# Side-chain changes in a nanobody against an anti-sigma factor antagonist

The starting design is a 114-residue nanobody modelled against a largely helical surface of an anti-sigma factor antagonist from Amycolatopsis. All structures and binding effects described here are computed, not measured.

Target sequence: MTPQPPVPHPGSLSLSTHWPEPDVVVLSVAGDLDMLTSPQLSESLQKLLERSPRRIVVDLTKVDFLGSAGLAALVTAHERVESRESLRIVASARETQRAFQMTGLDELLALYPTAEAALADG

Starting design: QVQLQESGGGLVQAGGSLRLSCAASGSVSGISAMGWYRQAPGKQREFVAISSSRINKYAGSVKGRFTISRDNAKNTVYLQMNSLEPEDTAVYYCNVFKEVAEYWGQGTQVTVSA

The predicted pose of the binder on its target:
Amino acid sequence: MTPQPPVPHPGSLSLSTHWPEPDVVVLSVAGDLDMLTSPQLSESLQKLLERSPRRIVVDLTKVDFLGSAGLAALVTAHERVESRESLRIVASARETQRAFQMTGLDELLALYPTAEAALADG
Amino acid sequence: QVQLQESGGGLVQAGGSLRLSCAASGSVSGISAMGWYRQAPGKQREFVAISSSRINKYAGSVKGRFTISRDNAKNTVYLQMNSLEPEDTAVYYCNVFKEVAEYWGQGTQVTVSA
């Protein structure tokens, strides 16, 4: 029996936001970012971008799997921000950091090892 | 749903130049970034260059020798490769990001002889 059911469940991705400042948001991502779940991430980023925040921090600390669909959602958001430093990605786990390195996206996206670093530098 | 066609590979002597092209077709609206990767025999695929609407980035091993550029009207990305070295020998793959999807070409062989 495969470990993946044919229908996605809500428990495979959790997204939450908090606003440490009126124009700074942290989007916390937990679970799997695959073809079935990454549209939810993309939609959340689009809604945040419509508010024109000074900074969006995408915290991937609790992501268990980061697939190409998740990476693509982040590249799409990168195209819409005012500057590269307005979209800050927290990638603390070695496997997550390697996903960015293997694709060269660590050269394109602004990566930080901790949420504290992503929030403090600014 | 996006088809990628690479061209421009071939055999060249060290110190020479090649220009690779990758044309995207099909559902090309919403392409966000386009890039180049390469894989030498027995090695893992590695990043070469990527172009977004705001910035281009290069692997350290190719900086100053390779230039990425895009023609957005043709949905085509180019890689100008100058001062080629035998270590640049690899299959070069085009890569495209669109929305939540990533697309790859079949690859084009670049061989640099001493």

Numbering is sequential along each chain and follows no antibody scheme. CDR1 rests on target V75 and E79, while CDR2 hydrogen-bonds around target H78 and E79 and reaches L108. CDR3 covers target S38, P39 and the helix from S68 to T76. Framework residues Y37 and F47 meet target T103.

Each trial alters the template, the best design so far, which is replaced only when predicted binding improves. Changed residues always belong to the binder, and the residues they touch to the target.

## 1. Positions 52 and 54

The changes are S to N at position 52 and R to E at position 54, both in CDR2. S52 hydrogen-bonds to H78; R54 lies against H78, E82 and S83 and bonds to the backbone of V81 and E82. The variant is predicted to be the weaker binder. No reliable pose emerges, but reversing the charge beside target E82 plausibly causes repulsion.

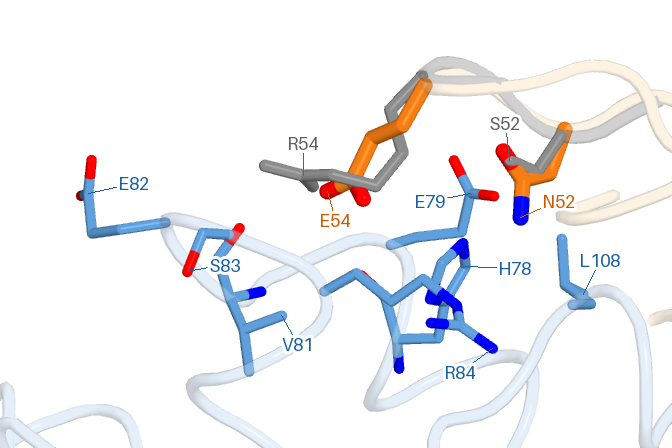
S to N at position 52 and R to E at position 54, overlaid on the template pose near target H78 and E82, with old side chains gray, new ones orange and target residues blue. In every panel, a dashed line is a polar contact in that particular model; a bond that most other predictions lack is treated as absent in the text.

## 2. Positions 97 and 102

In CDR3, F to H at position 97 accompanies E to D at position 102. F97 contacts A72, V75 and L105, and E102 contacts S68. Predicted binding worsens. The new contacts are uncertain, though histidine may be too polar for that hydrophobic patch.

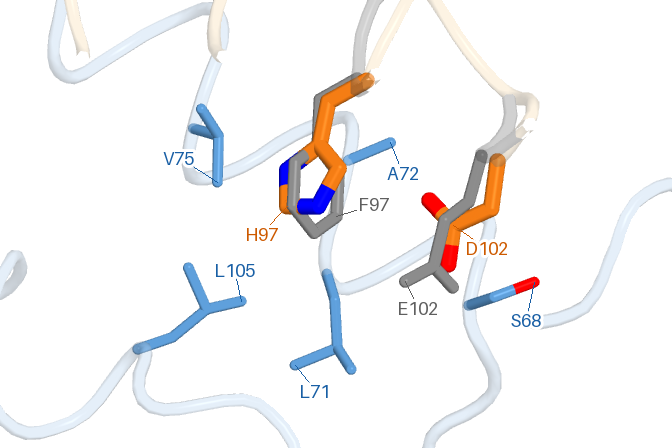
F to H at position 97 and E to D at position 102, overlaid near target S68, A72, V75 and L105.

## 3. Positions 50 and 53

I to T at position 50 comes with S to N at position 53. In CDR2, I50 rests on L108, and S53 bonds to E79 through both backbone and side chain. Together they are a predicted setback. The placement is unresolved; lost hydrophobic surface or disturbed hydrogen bonding could each contribute.

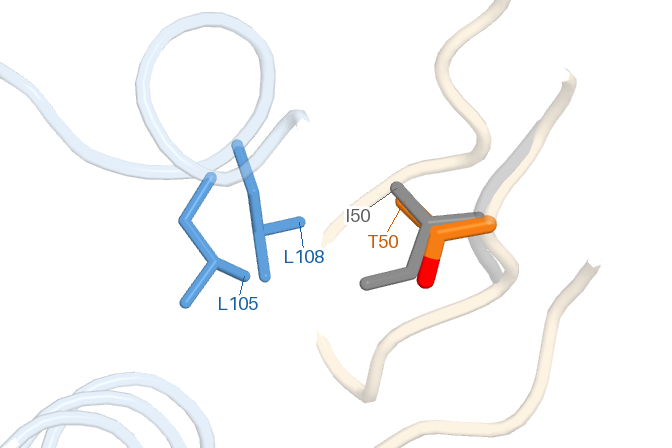
I to T at position 50, overlaid near target L105 and L108.

## 4. Positions 50 and 99

I to M at position 50 alters the L108 contact, and E to V at position 99 replaces a CDR3 residue whose backbone bonds to A73 and T76. The modelled variant engages the target less well than the template does. It finds no dependable pose, and branched valine may strain the loop.

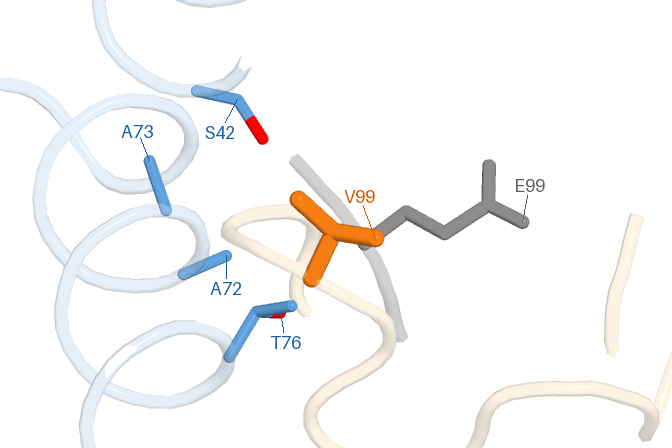
E to V at position 99, overlaid near target A73 and T76.

## 5. Position 97

F to Y at position 97 adds a hydroxyl to the ring lying on A72, V75 and L105. The change is predicted to make the binder far more potent, and it enters the template. Y97 keeps the same partners, while binder F47 loses contact with target E107. These contacts do not explain the gain; tyrosine may preserve hydrophobic packing while offering a polar tip at the patch's edge.

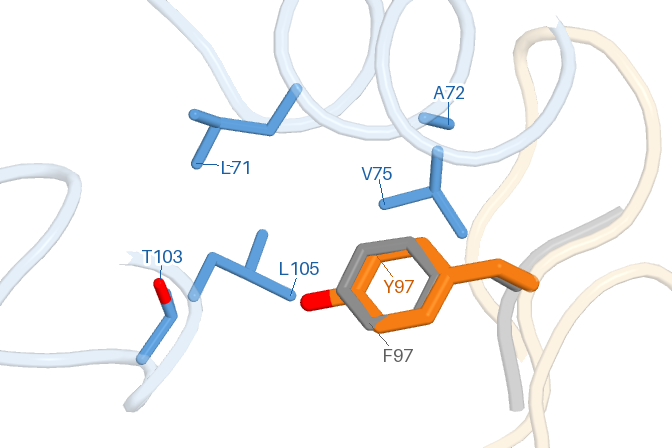
F to Y at position 97, beside target A72, V75 and L105.

## 6. Positions 53 and 97

S to E at position 53 and Y to V at position 97 alter a hydrogen-bond partner of E79 and the ring covering A72, V75 and L105. The variant is a far weaker binder in prediction. Its pose is uncertain, but glutamate probably repels target E79, and valine offers less packing surface than a ring.

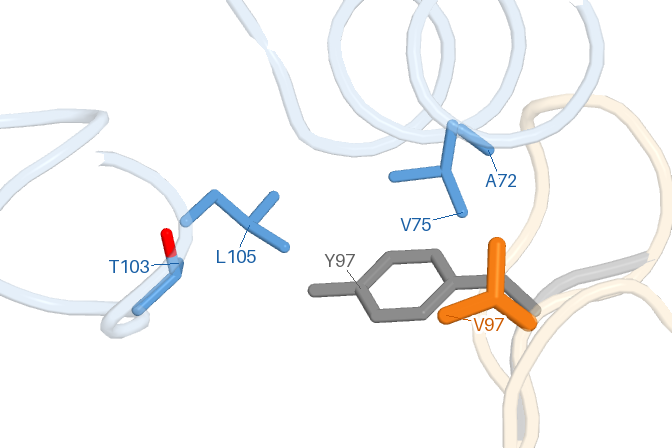
Y to V at position 97, overlaid near target A72, V75 and L105.

## 7. Positions 58 and 99

Y to R at position 58 joins E to L at position 99. Y58, in CDR2, grazes E107, and the E99 backbone bonds to A73 and T76. Computed binding worsens sharply. Without a trustworthy pose, the loss cannot be assigned to either change.

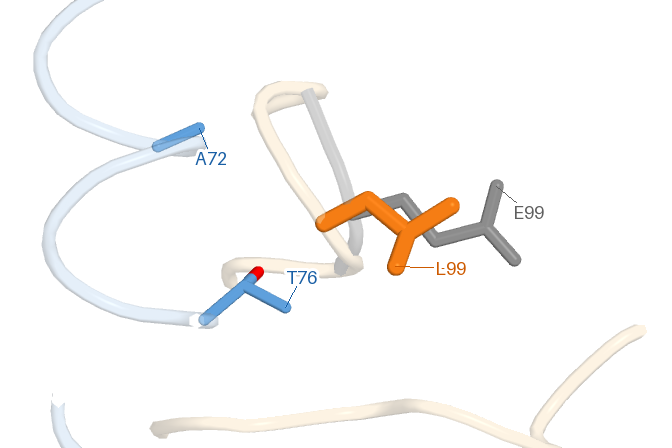
E to L at position 99, overlaid near target A72 and T76.

## 8. Position 99

E to G at position 99 removes the side chain from the residue bonded to A73 and T76. This is a large predicted setback. G99 retains the backbone bond to T76 but loses that to A73. Glycine may loosen the loop in this particular template, although the contacts alone do not establish the cause.

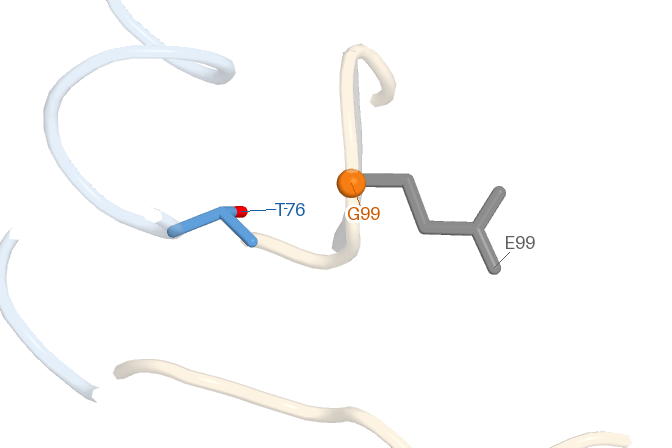
E to G at position 99, beside target T76.

## 9. Positions 55 and 99

I to H at position 55 and E to Y at position 99 introduce rings at a CDR2 contact with L108 and at the backbone link to A73 and T76. Predicted engagement is far poorer than the template's. No clear pose results, and either ring might crowd its site.

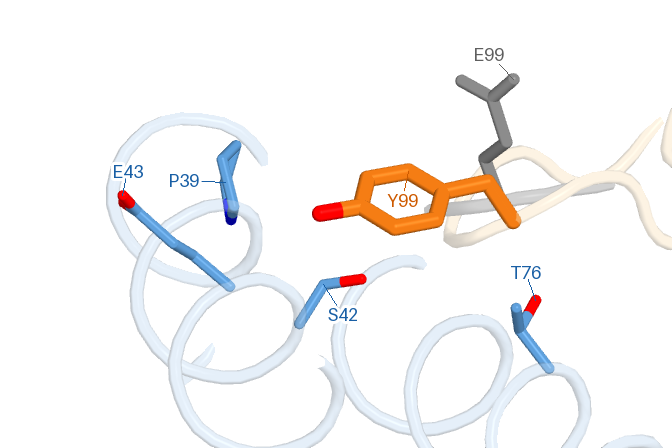
E to Y at position 99, overlaid near target P39, S42 and T76.

## 10. Positions 33 and 101

A to M at position 33, in CDR1, and A to I at position 101, in CDR3, enlarge residues that just brush V75 and A72, respectively. The binder is expected to be far less potent. Its placement is unreliable, but one or both sites may lack room for bulk.

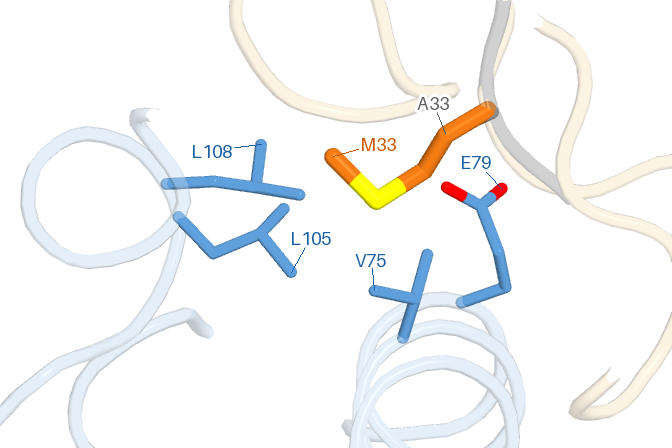
A to M at position 33, overlaid near target V75, E79 and L108.

## 11. Positions 50 and 100

I to F at position 50 accompanies V to S at position 100. I50 meets L108, while V100 in CDR3 sits against S38, P39 and A73. This variant is computed to be much the weaker binder. The new contacts are unknown; serine may forfeit nonpolar packing, and phenylalanine may fit poorly.

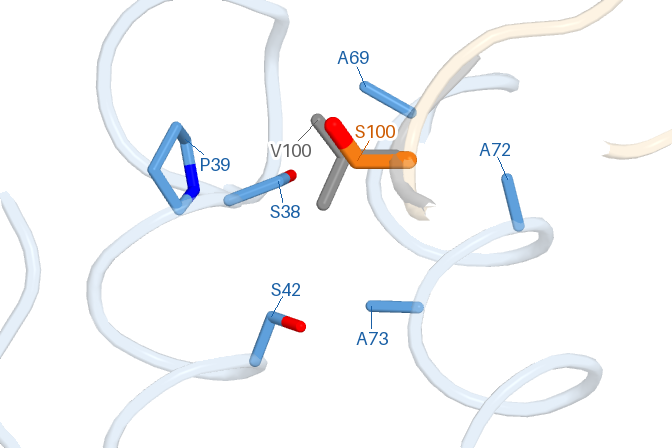
V to S at position 100, overlaid near target S38, P39 and A73.

## 12. Position 102

E to L at position 102 removes a charge from the side chain resting on S68. Predicted binding improves, and the change is carried forward. L102 also rests on S68, so the benefit may be that leucine sheds water more cheaply than a carboxylate.

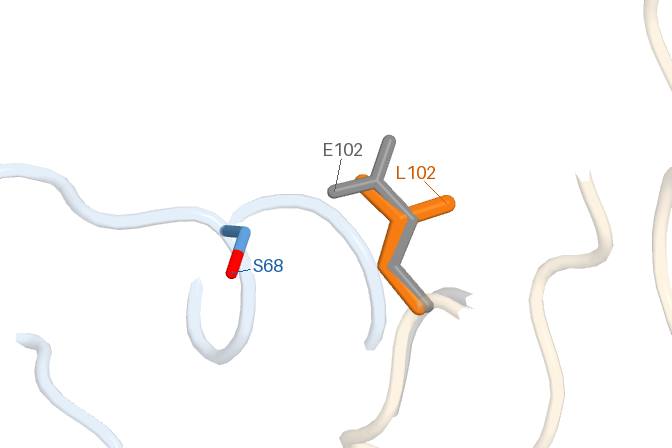
E to L at position 102, beside target S68.

## 13. Position 52

S to G at position 52 deletes a side chain that bonds to H78 and now also contacts L108. The change is a severe setback for modelled binding. G52 merely skims E79. Binder K57 gains contact with target L108, and binder E99 a backbone bond to target A73, but these apparently do not compensate for the lost serine contacts or a more flexible CDR2.

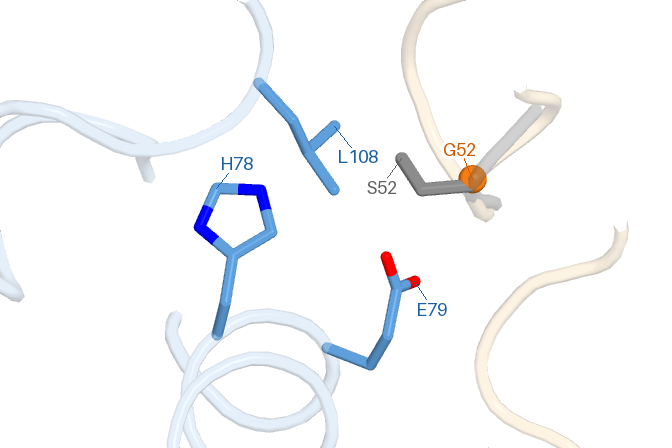
S to G at position 52, beside target H78, E79 and L108.

## 14. Positions 32 and 101

S to A at position 32 is paired with A to S at position 101. S32, in CDR1, lies on V75 and E79, and A101 grazes A72. The variant is predicted to engage the target better and becomes the template. A32 contacts V75 and T76, while S101 remains peripheral. Alanine may suit this helix face better, though neither change is isolated.

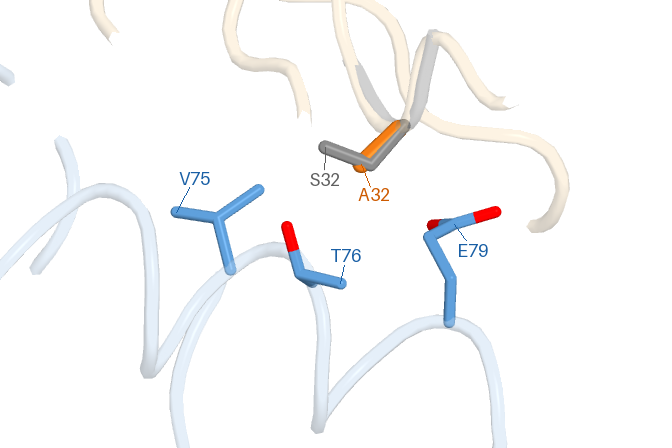
S to A at position 32, beside target V75, T76 and E79.

## 15. Position 50

I to V at position 50 shortens a side chain now only lightly touching L105 and L108. The binder is predicted to be less potent. V50 just reaches G104, and binder R54 gains contact with target V81. Isoleucine may fill the space beside the leucines better.

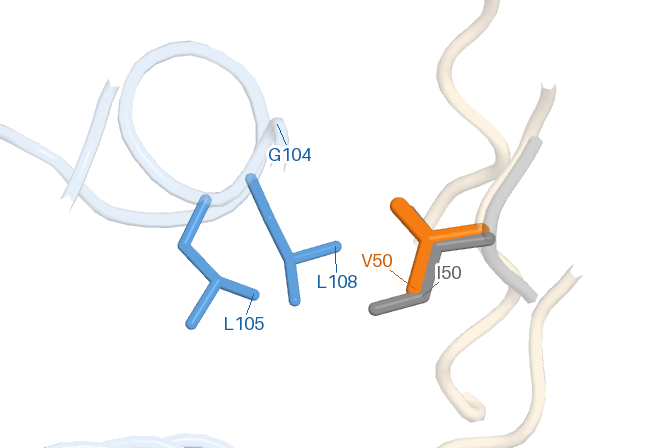
I to V at position 50, beside target G104, L105 and L108.

## 16. Positions 55 and 99

I to V at position 55 accompanies E to G at position 99. I55 now only brushes L108, and the E99 backbone bonds to A73 and T76. The variant is the stronger predicted binder and becomes the template. V55 still brushes L108, and G99 keeps only the T76 bond, so the contacts do not explain the gain. Given trial 8, either valine outweighs a cost of glycine or the intervening changes make glycine acceptable.

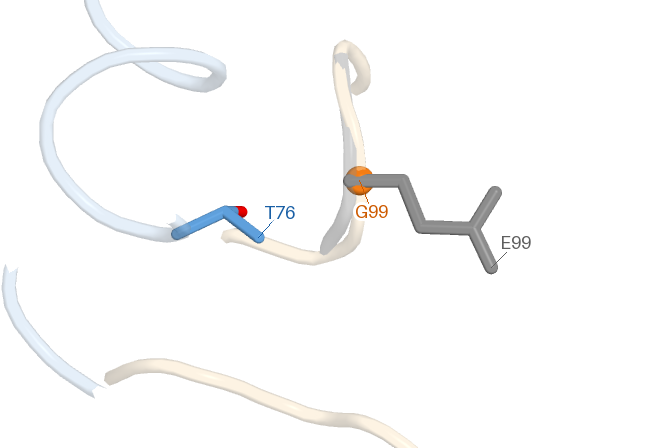
E to G at position 99, beside target T76.

## 17. Positions 33 and 102

A to S at position 33 and L to E at position 102 add polarity at a faint contact with V75 and a closer one with S68. Predicted binding worsens greatly. No pose is dependable, but a penalty for restoring glutamate would agree with trial 12; serine may also contribute.

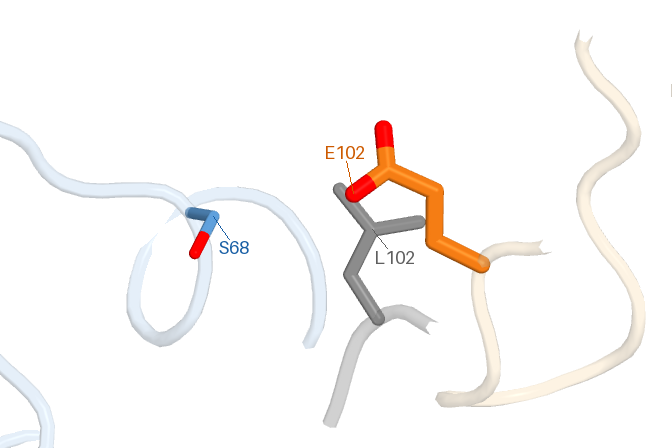
L to E at position 102, beside target S68.

## 18. Position 32

A to Y at position 32 enlarges a residue now nestled against V75, T76 and E79. The change is a major predicted setback. The binder has no convincing placement, probably because the ring cannot fit so near the helix.

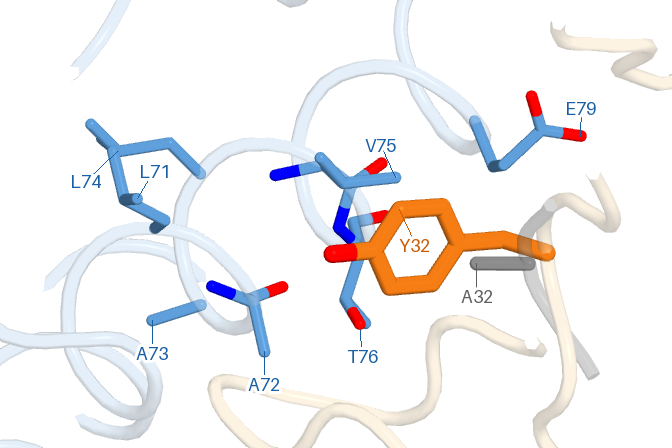
A to Y at position 32, overlaid near target V75, T76 and E79.

## What the target favors

The best design comes from trial 16 and is predicted to bind far better than the start, with a confidently modelled interface. Its new residues are A32, V55, Y97, G99, S101 and L102.

Final design: QVQLQESGGGLVQAGGSLRLSCAASGSVSGIAAMGWYRQAPGKQREFVAISSSRVNKYAGSVKGRFTISRDNAKNTVYLQMNSLEPEDTAVYYCNVYKGVSLYWGQGTQVTVSA

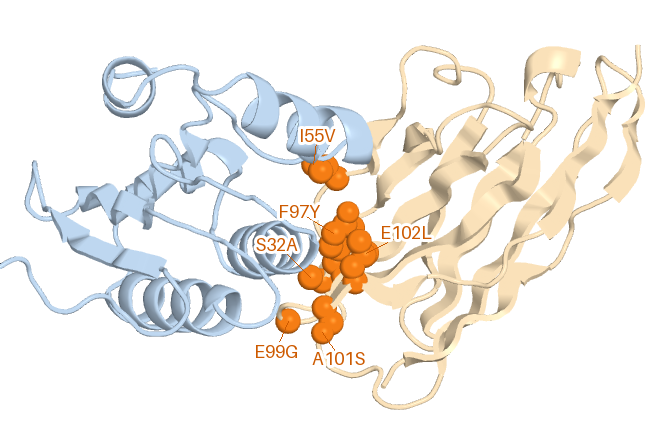
The final complex, with the target pale blue, the binder pale orange and side chains that differ from the start as orange spheres.

The predictions favor tyrosine at binder position 97 over target A72, V75 and L105, and leucine rather than an acid at 102 beside target S68; single changes support both. They also favor a small residue at 32, isoleucine at 50 and serine at 52. Binder S52, S53 and R54 supply hydrogen bonds around target H78 and E79, V100 covers target S38, P39 and A73, and the unvaried Y37 and F47 hold target T103.

Paired changes suggest, less securely, avoiding acids at binder positions 53 and 54, bulk at 33 and 101, and polarity at 100. Glycine at 99 appears acceptable only in combination with other changes.